Point mutations in a minibinder against a stress-response A/B barrel protein

The target was a stress-response A/B barrel domain-containing protein from Bacteroidota, and the sequence used may represent a single domain of it.

Target sequence: MKKIILILVIAMSSTAFSQAEPLEGPLVHTVLFWLDEPDNASNRADFEKAIKELMATNPQAIKSHLGRPASTEQRDVVDNSYTYLYMMTFANAKDEAAYQVDPTHLKFVESANHLWKKVVVYDSSAID

Starting binder, 72 residues: NNMSFPEQKKYNVETVADIIEGIEKAGGKGPEGDQMLKELKPLLGKFKAAENQKDLDAALKDMEEIEAKYMP

Predicted complex (target, then binder):
Amino acid sequence: MKKIILILVIAMSSTAFSQAEPLEGPLVHTVLFWLDEPDNASNRADFEKAIKELMATNPQAIKSHLGRPASTEQRDVVDNSYTYLYMMTFANAKDEAAYQVDPTHLKFVESANHLWKKVVVYDSSAID
Amino acid sequence: NNMSFPEQKKYNVETVADIIEGIEKAGGKGPEGDQMLKELKPLLGKFKAAENQKDLDAALKDMEEIEAKYMP
């Protein structure tokens, strides 16, 4: 009877808590896009296709995220005025500079820059 | 501390020149880079010709518009 109890106790120690880990890629490039016609479904589809291709093909990027204003509680400090939030992480500033002139980025800009009216960029470095 | 006018001018000339060089090397002569170069080369000229802070501020405003269009 003691053998079965020992095995079950070992298995129960696996109550997993996901810990928040630092983002891979310590330089975080965050871009907020305001589309010129944010309610135009064709324009949204074109933008999403173009930026997803950039995210899939760019060789400098480590991690990426594409999002929209979230359904979190409305608060004065939450700015939901943008159409898309795009994040891409890099190893360093040299890689972000290379990203800006990479053929994948140039193709994205050529295909999609007519769709937005405003862009805001935040570049940040991880604090260790 | 804030950079002096000569330091700002040098920094911006070098920054724009480096971007142009990067596009020419990475994009080649393809259409993806040509539109961006068409706007950046006059901007480089504007920074090089700047003689005072007012001239730099005008060029910096142009650069902000170019960055918003081409450099998200």
């Amino acid at each position: 009877m003691k053998k079965i109890i020992l095995i079950l106790v070992i298995a129960m120690s696996s109550t997993a808590f996901s810990q928040a880990e630092p983002l891979e890629g310590p330089l975080v490039h965050t871009v907020l896009f305001w589309l010129d016609e944010p309610d135009n479904a064709s324009n949204r589809a074109d933008f999403e296709k173009a930026i997803k291709e950039l995210m899939a093909t760019n060789p400098q990027a480590i991690k990426s995220h594409l999002g929209r204003p979230a359904s979190t509680e409305q608060r004065d400090v939450v700015d939901n005025s943008y159409t898309y939030l795009y994040m891409m992480t890099f190893a360093n500033a040299k890689d972000e500079a290379a990203y800006q002139v990479d053929p994948t980025h140039l193709k994205f800009v050529e295909s999609a820059n007519h769709l937005w009216k405003k862009v805001v960029v935040y570049d940040s470095s991880a604090i260790d | 501390n804030n950079m002096s006018f000569p330091e700002q001018k040098k920094y911006n000339v070098e920054t724009v020149a480096d971007i142009i060089e990067g596009i020419e090397k990475a994009g080649g002569k393809g259409p993806e880079g040509d539109q961006m170069l068409k706007e950046l080369k006059p901007l480089l000229g504007k920074f090089k010709a700047a003689e005072n802070q007012k001239d730099l501020d005008a060029a910096l405003k142009d650069m902000e518009e170019i960055e918003a269009k081409y450099m998200p």

The site on the target combined a helical stretch, running from Tyr99 to Asn113, with the strand residues His29, Val31, Phe33, Val119 and Val121 and the loop residue Trp116. All structures and effects on binding described here were predicted by computation, not measured. Each variant was compared with the parent sequence, meaning the best design up to that point.

1. Met71→Lys, in the binder's C-terminal loop, was predicted to be strongly deleterious. The methionine had rested against target Gln100 and made a backbone hydrogen bond to it, whereas the lysine variant could not be placed reliably on the target. A charged side chain may have been a poor substitute for that nonpolar contact, and Met71 stayed.

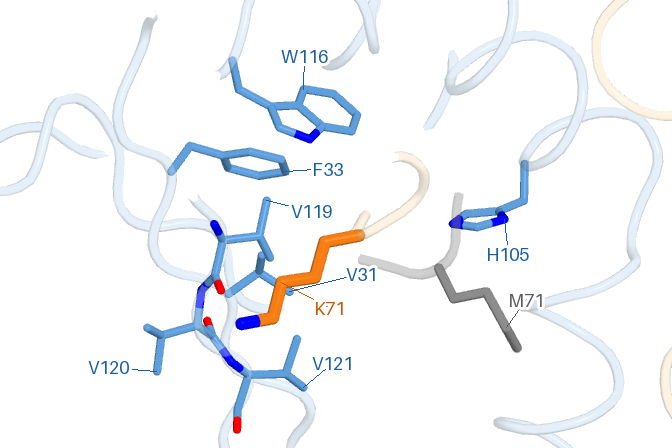
Binder Met71→Lys laid onto the parent's pose, with the old side chain in gray, the new one in orange and target residues, including Phe33, His105 and Trp116, in blue. In every panel, a dashed line is a polar contact in that particular model; the text goes by what most predictions agree on, which may be fewer bonds.

2. Asn1→Gln, at the binder's N-terminus, was predicted to be neutral. Neither amide side chain made a lasting contact with the target, and the parent sequence was unchanged.

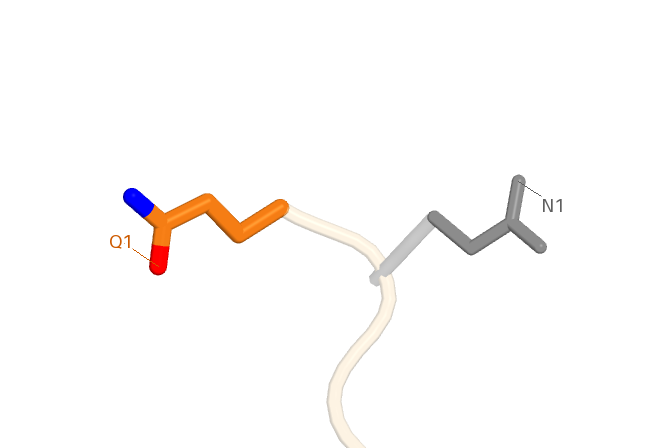
Binder Asn1→Gln, with the old binder laid onto the new pose and no target residue near enough to draw.

3. With Lys54→Glu in binder helix 3, predicted affinity stayed about the same. Neither residue engaged the target, which probably explained why reversing the charge mattered so little. Binder Pro72 gained a backbone hydrogen bond to target Gln100 without evident benefit, and the mutation was not kept.

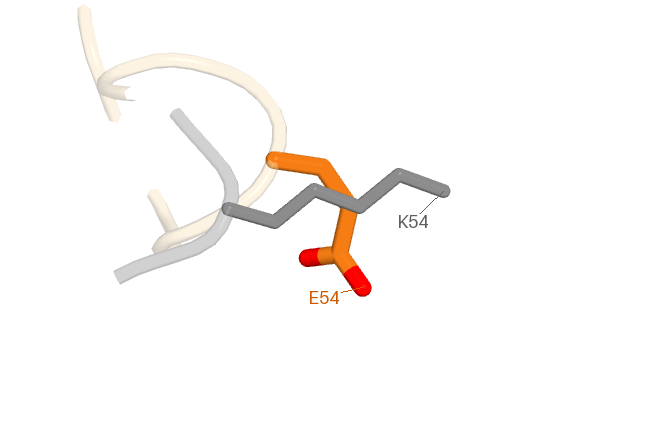
Binder Lys54→Glu, with no target residue close enough to show.

4. Tyr70→Ile, at the end of binder helix 3, gave a far poorer predicted binder. The tyrosine had lain against target Val109, and with isoleucine no dependable bound arrangement emerged. The shorter, branched side chain may have been unable to stand in for the ring, so Tyr70 was retained.

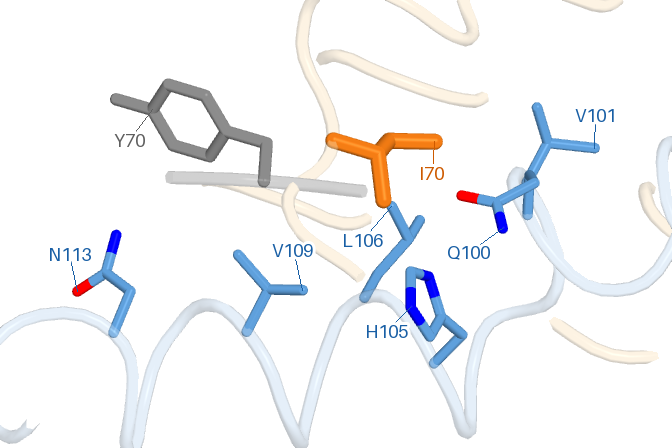
Binder Tyr70→Ile beside target residues including His105, Val109 and Asn113.

5. The modelled interaction became much weaker with Pro72→Ala, at the binder's last residue. Proline had nestled against target Val31, Phe33 and Trp116, with backbone hydrogen bonds to His29 and His105. The alanine variant had no well-defined binding mode and was dropped. Alanine offers less nonpolar surface and a more flexible backbone, and either could have contributed.

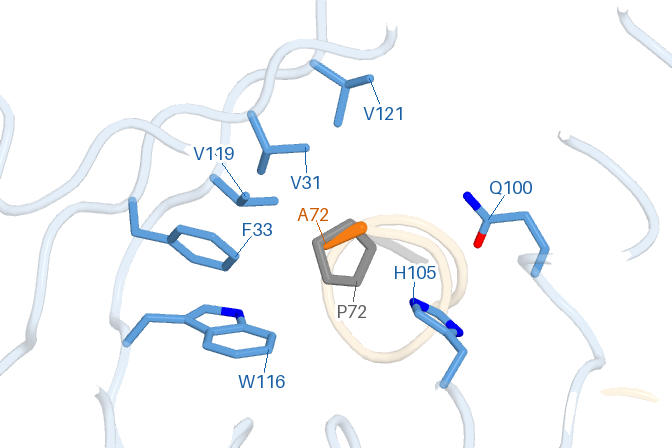
Binder Pro72→Ala among target residues including Val31, Phe33, His105 and Trp116.

6. Gly28→Val, in the loop between binder helices 1 and 2, was expected to hurt binding. The glycine had no consistent target contact, and the variant's placement was uncertain. The contacts did not explain the result on this parent sequence, which stayed as it was.

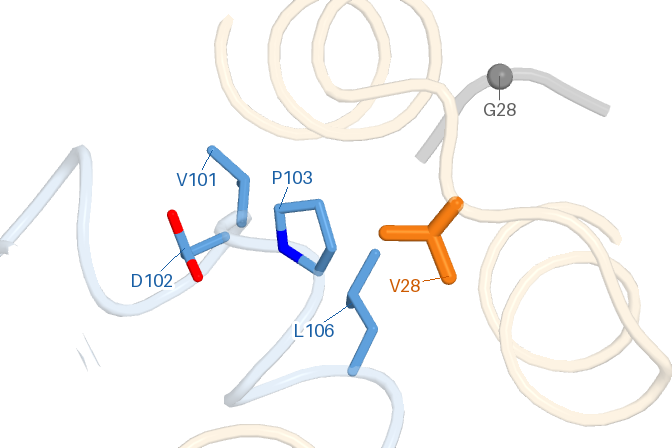
Binder Gly28→Val laid onto the parent's pose, near target Val101, Asp102, Pro103 and Leu106.

7. Predicted affinity decreased with Gly33→Met in binder helix 2. Glycine had only grazed target Leu106, and the methionine variant yielded no trustworthy complex. The long side chain may have fitted poorly in these surroundings, and it was not carried forward.

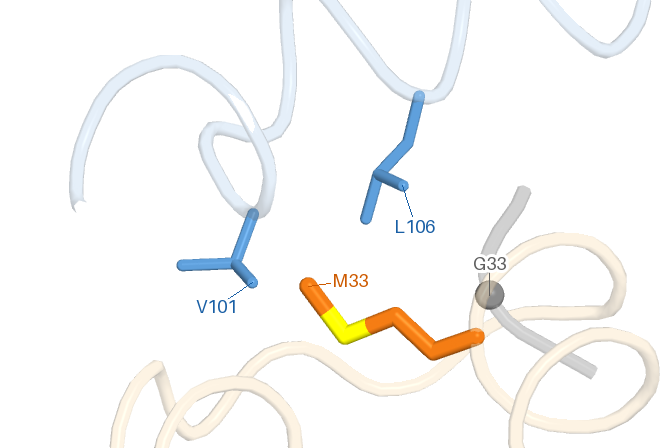
Binder Gly33→Met with target Val101 and Leu106.

8. Glu67→Arg, in binder helix 3, was predicted to be highly deleterious. The glutamate had made no persistent contact with the target, yet the arginine variant lacked a reliable docked position and was set aside. No lost contact accounted for this, although the charge reversal might have disturbed the binder itself.

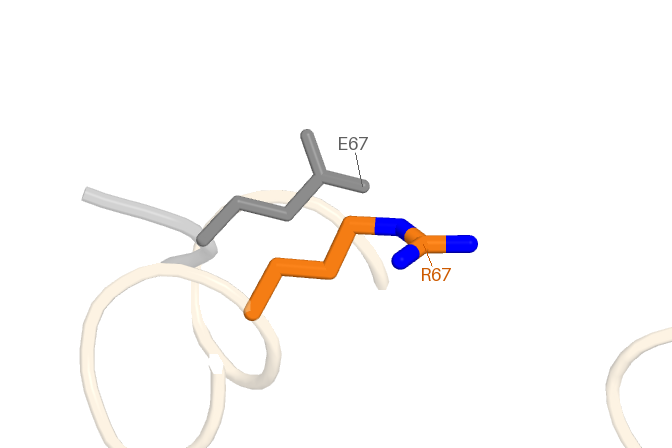
Binder Glu67→Arg, with no target residue within drawing range.

9. Pro72→Gln, at the binder's C-terminus, sharply lowered predicted affinity. Proline's fit against target Val31, Phe33 and Trp116 gave way to an ill-defined complex, and Pro72 remained. Together with the alanine result, this suggested that the hydrophobic patch favored a compact, rigid, nonpolar ring.

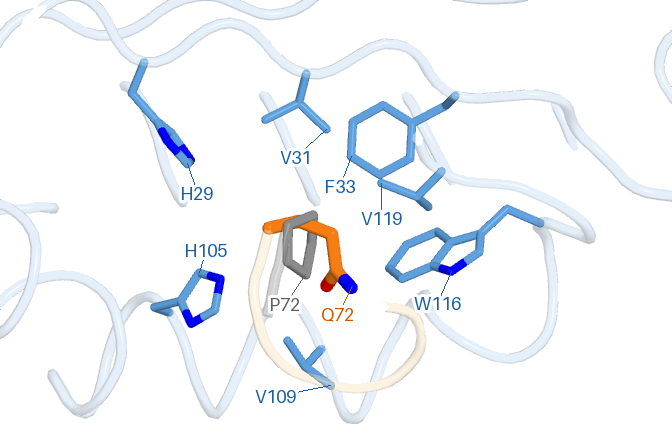
Binder Pro72→Gln among target residues including His29, Val31, Phe33 and Trp116.

10. Lys69→Tyr, in binder helix 3, made the modelled interaction far weaker. Lysine had formed a backbone hydrogen bond to target Asn113, while the tyrosine variant could not be positioned with confidence. Such a bond need not depend on the side chain, so the bulky ring may have acted indirectly. The parent sequence kept Lys69.

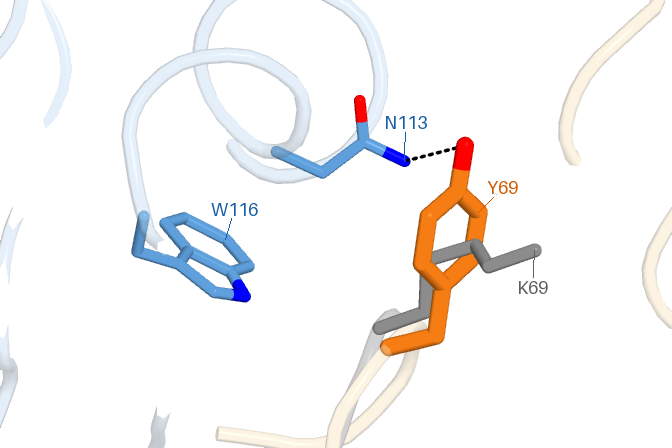
Binder Lys69→Tyr with target Asn113 and Trp116.

11. Tyr70→Met, in binder helix 3, was expected to hurt binding severely. Where tyrosine had met target Val109, methionine left the binding mode unresolved, and it was discarded. Since neither a branched nor a flexible aliphatic residue could replace Tyr70, hydrophobicity alone seemed insufficient there.

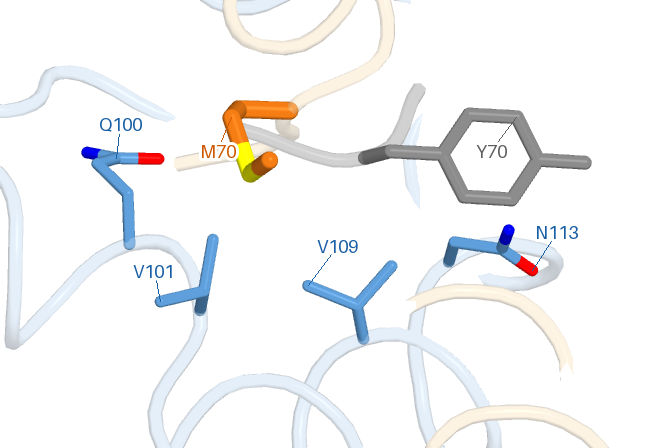
Binder Tyr70→Met with target Gln100, Val101, Val109 and Asn113.

12. Glu32→Val, in binder helix 2, was predicted to be beneficial. Glutamate had touched target Leu106 and Lys107 and made a backbone hydrogen bond to Glu110, but this put two negative charges close together. Valine instead sat against target Val109 and Glu110, while binder Tyr70 lost its contact with Val109. Relief of the repulsion and a nonpolar contact with the target helix were the likely reasons for the gain. This variant became the parent sequence.

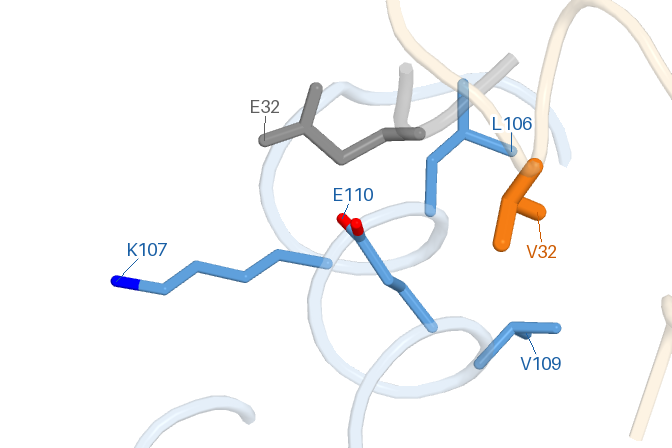
Binder Glu32→Val with target Leu106, Lys107, Val109 and Glu110.

13. Met36→Val, also in binder helix 2, produced a poorer predicted binder. Methionine had just reached target Leu106, and the shorter valine made no regular contact. The cost may have come from that lost reach or from valine's lower helix propensity. Met36 was retained.

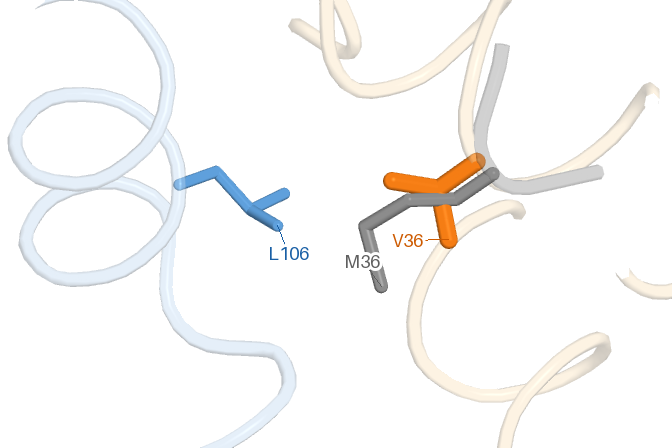
Binder Met36→Val with target Leu106.

14. Predicted affinity increased greatly with Gly33→Ile in binder helix 2. In this parent sequence the glycine had no stable contact, whereas isoleucine pressed against target Leu106 and Val109 and made a backbone hydrogen bond to Glu110. Binder Val32 also gained a backbone hydrogen bond to target Glu110, and binder Ile23 and Ala26 picked up contacts with target Leu106 and Pro103, respectively. Isoleucine appeared to cover the nonpolar face of the target helix and seat its neighbors better. Methionine had been tried only alongside binder Glu32, so its different outcome could have reflected shape, background or both. Ile33 joined Val32 in the parent sequence.

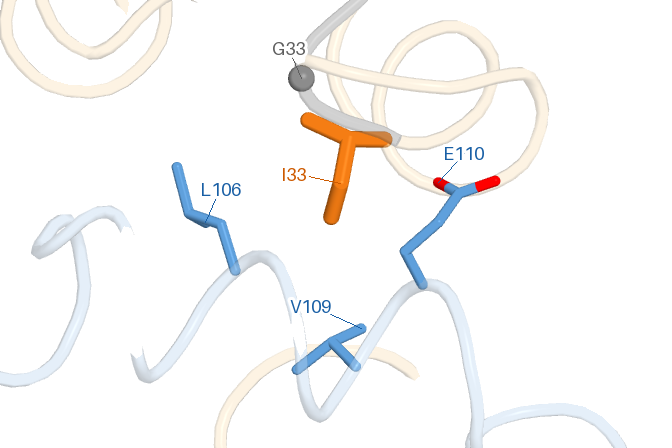
Binder Gly33→Ile with target Leu106, Val109 and Glu110.

15. Ala68→Ser, in binder helix 3, left the modelled interaction essentially unchanged. Both small residues merely brushed target Trp116 and Val119, so the added hydroxyl apparently had little to gain or disturb. The mutation was not adopted.

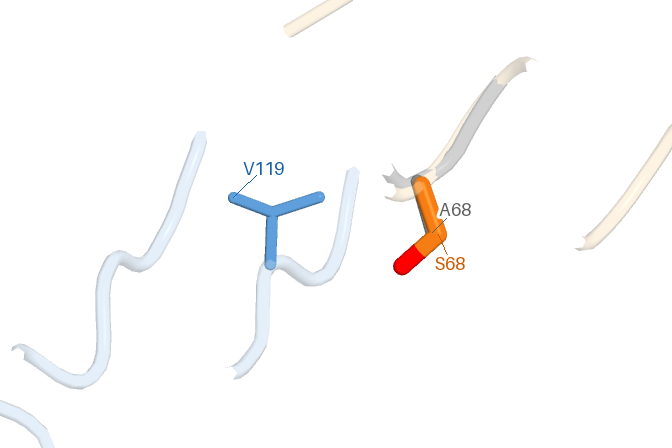
Binder Ala68→Ser with target Val119.

16. Ile19→Phe, in binder helix 1, was predicted to be deleterious. Isoleucine had made only glancing contact with target Val101, while phenylalanine lay against both Gln100 and Val101. Binder Lys69 gained a backbone hydrogen bond to target Trp116, but binder Ala26 came away from target Pro103. The larger ring may have shifted helix 1, improving local contact at the expense of the overall fit. Ile19 stayed.

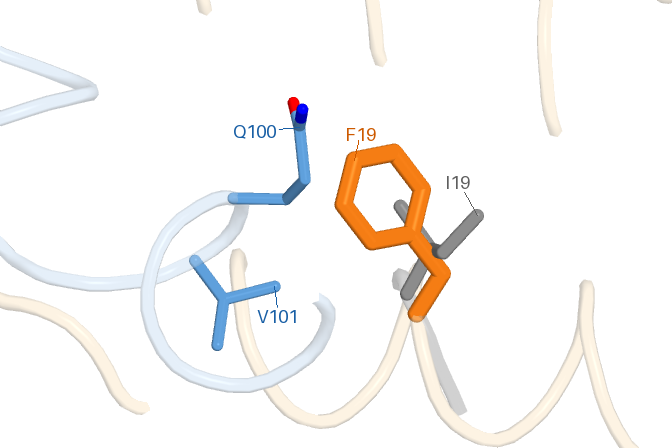
Binder Ile19→Phe with target Gln100 and Val101.

17. The binder loop mutation Gly28→Val, now made alongside Val32 and Ile33, was expected to help binding. Glycine had again lacked a consistent contact, but valine settled against target Pro103, Leu106 and Lys107. The contrast with variant 6 suggested that the helix 2 mutations had positioned the loop where a nonpolar side chain could be useful, though their separate roles in this were not tested. Val28 was kept.

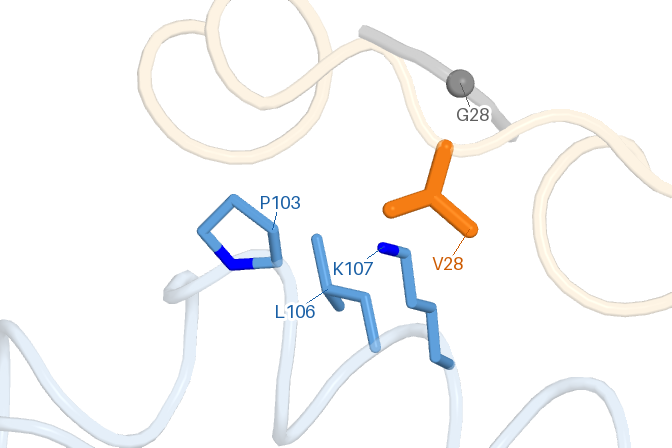
Binder Gly28→Val with target Pro103, Leu106 and Lys107.

The best design overall was variant 17, which combined Gly28→Val, Glu32→Val and Gly33→Ile. It was a far better predicted binder than the starting design, and its interface was modelled with confidence.

Final binder: NNMSFPEQKKYNVETVADIIEGIEKAGVKGPVIDQMLKELKPLLGKFKAAENQKDLDAALKDMEEIEAKYMP

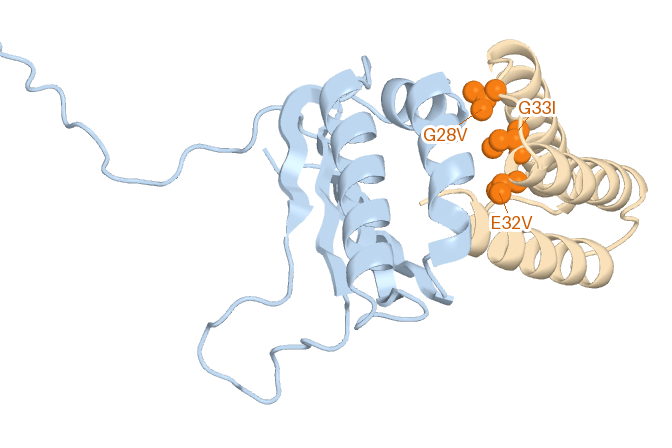
The whole final complex, with the target in pale blue, the binder in pale orange and the side chains that differ from the start as orange spheres.

The predictions favored a binder that held this target in two places. Along the target helix, they favored branched nonpolar side chains at binder positions 28, 32 and 33. Val28 covered target Pro103, Leu106 and Lys107, Val32 met Val109, Glu110 and Asn113, and Ile33 spanned Leu106, Val109 and Glu110. Binder Val32 and Ile33 both made backbone hydrogen bonds to target Glu110, while binder Ile23 and Ala26 added nonpolar contact nearby. At the binder's C-terminus, the predictions favored Pro72 against target Phe33 and Trp116, with backbone hydrogen bonds to Gln100 and His105. Binder Met71 supported it against target Gln100, as did binder Lys69 through a backbone hydrogen bond to target Asn113.

The predictions disfavored a negative charge at binder position 32, next to target Glu110, as well as the larger phenylalanine at 19 and the shorter valine at 36. Every replacement tried at binder positions 67 and 69 to 72 was predicted to be very costly, although all were tested only on the starting design. Added nonpolar bulk also depended on context: methionine at 33 was disfavored in the starting design, and valine at 28 was favored only in the design that already carried Val32 and Ile33.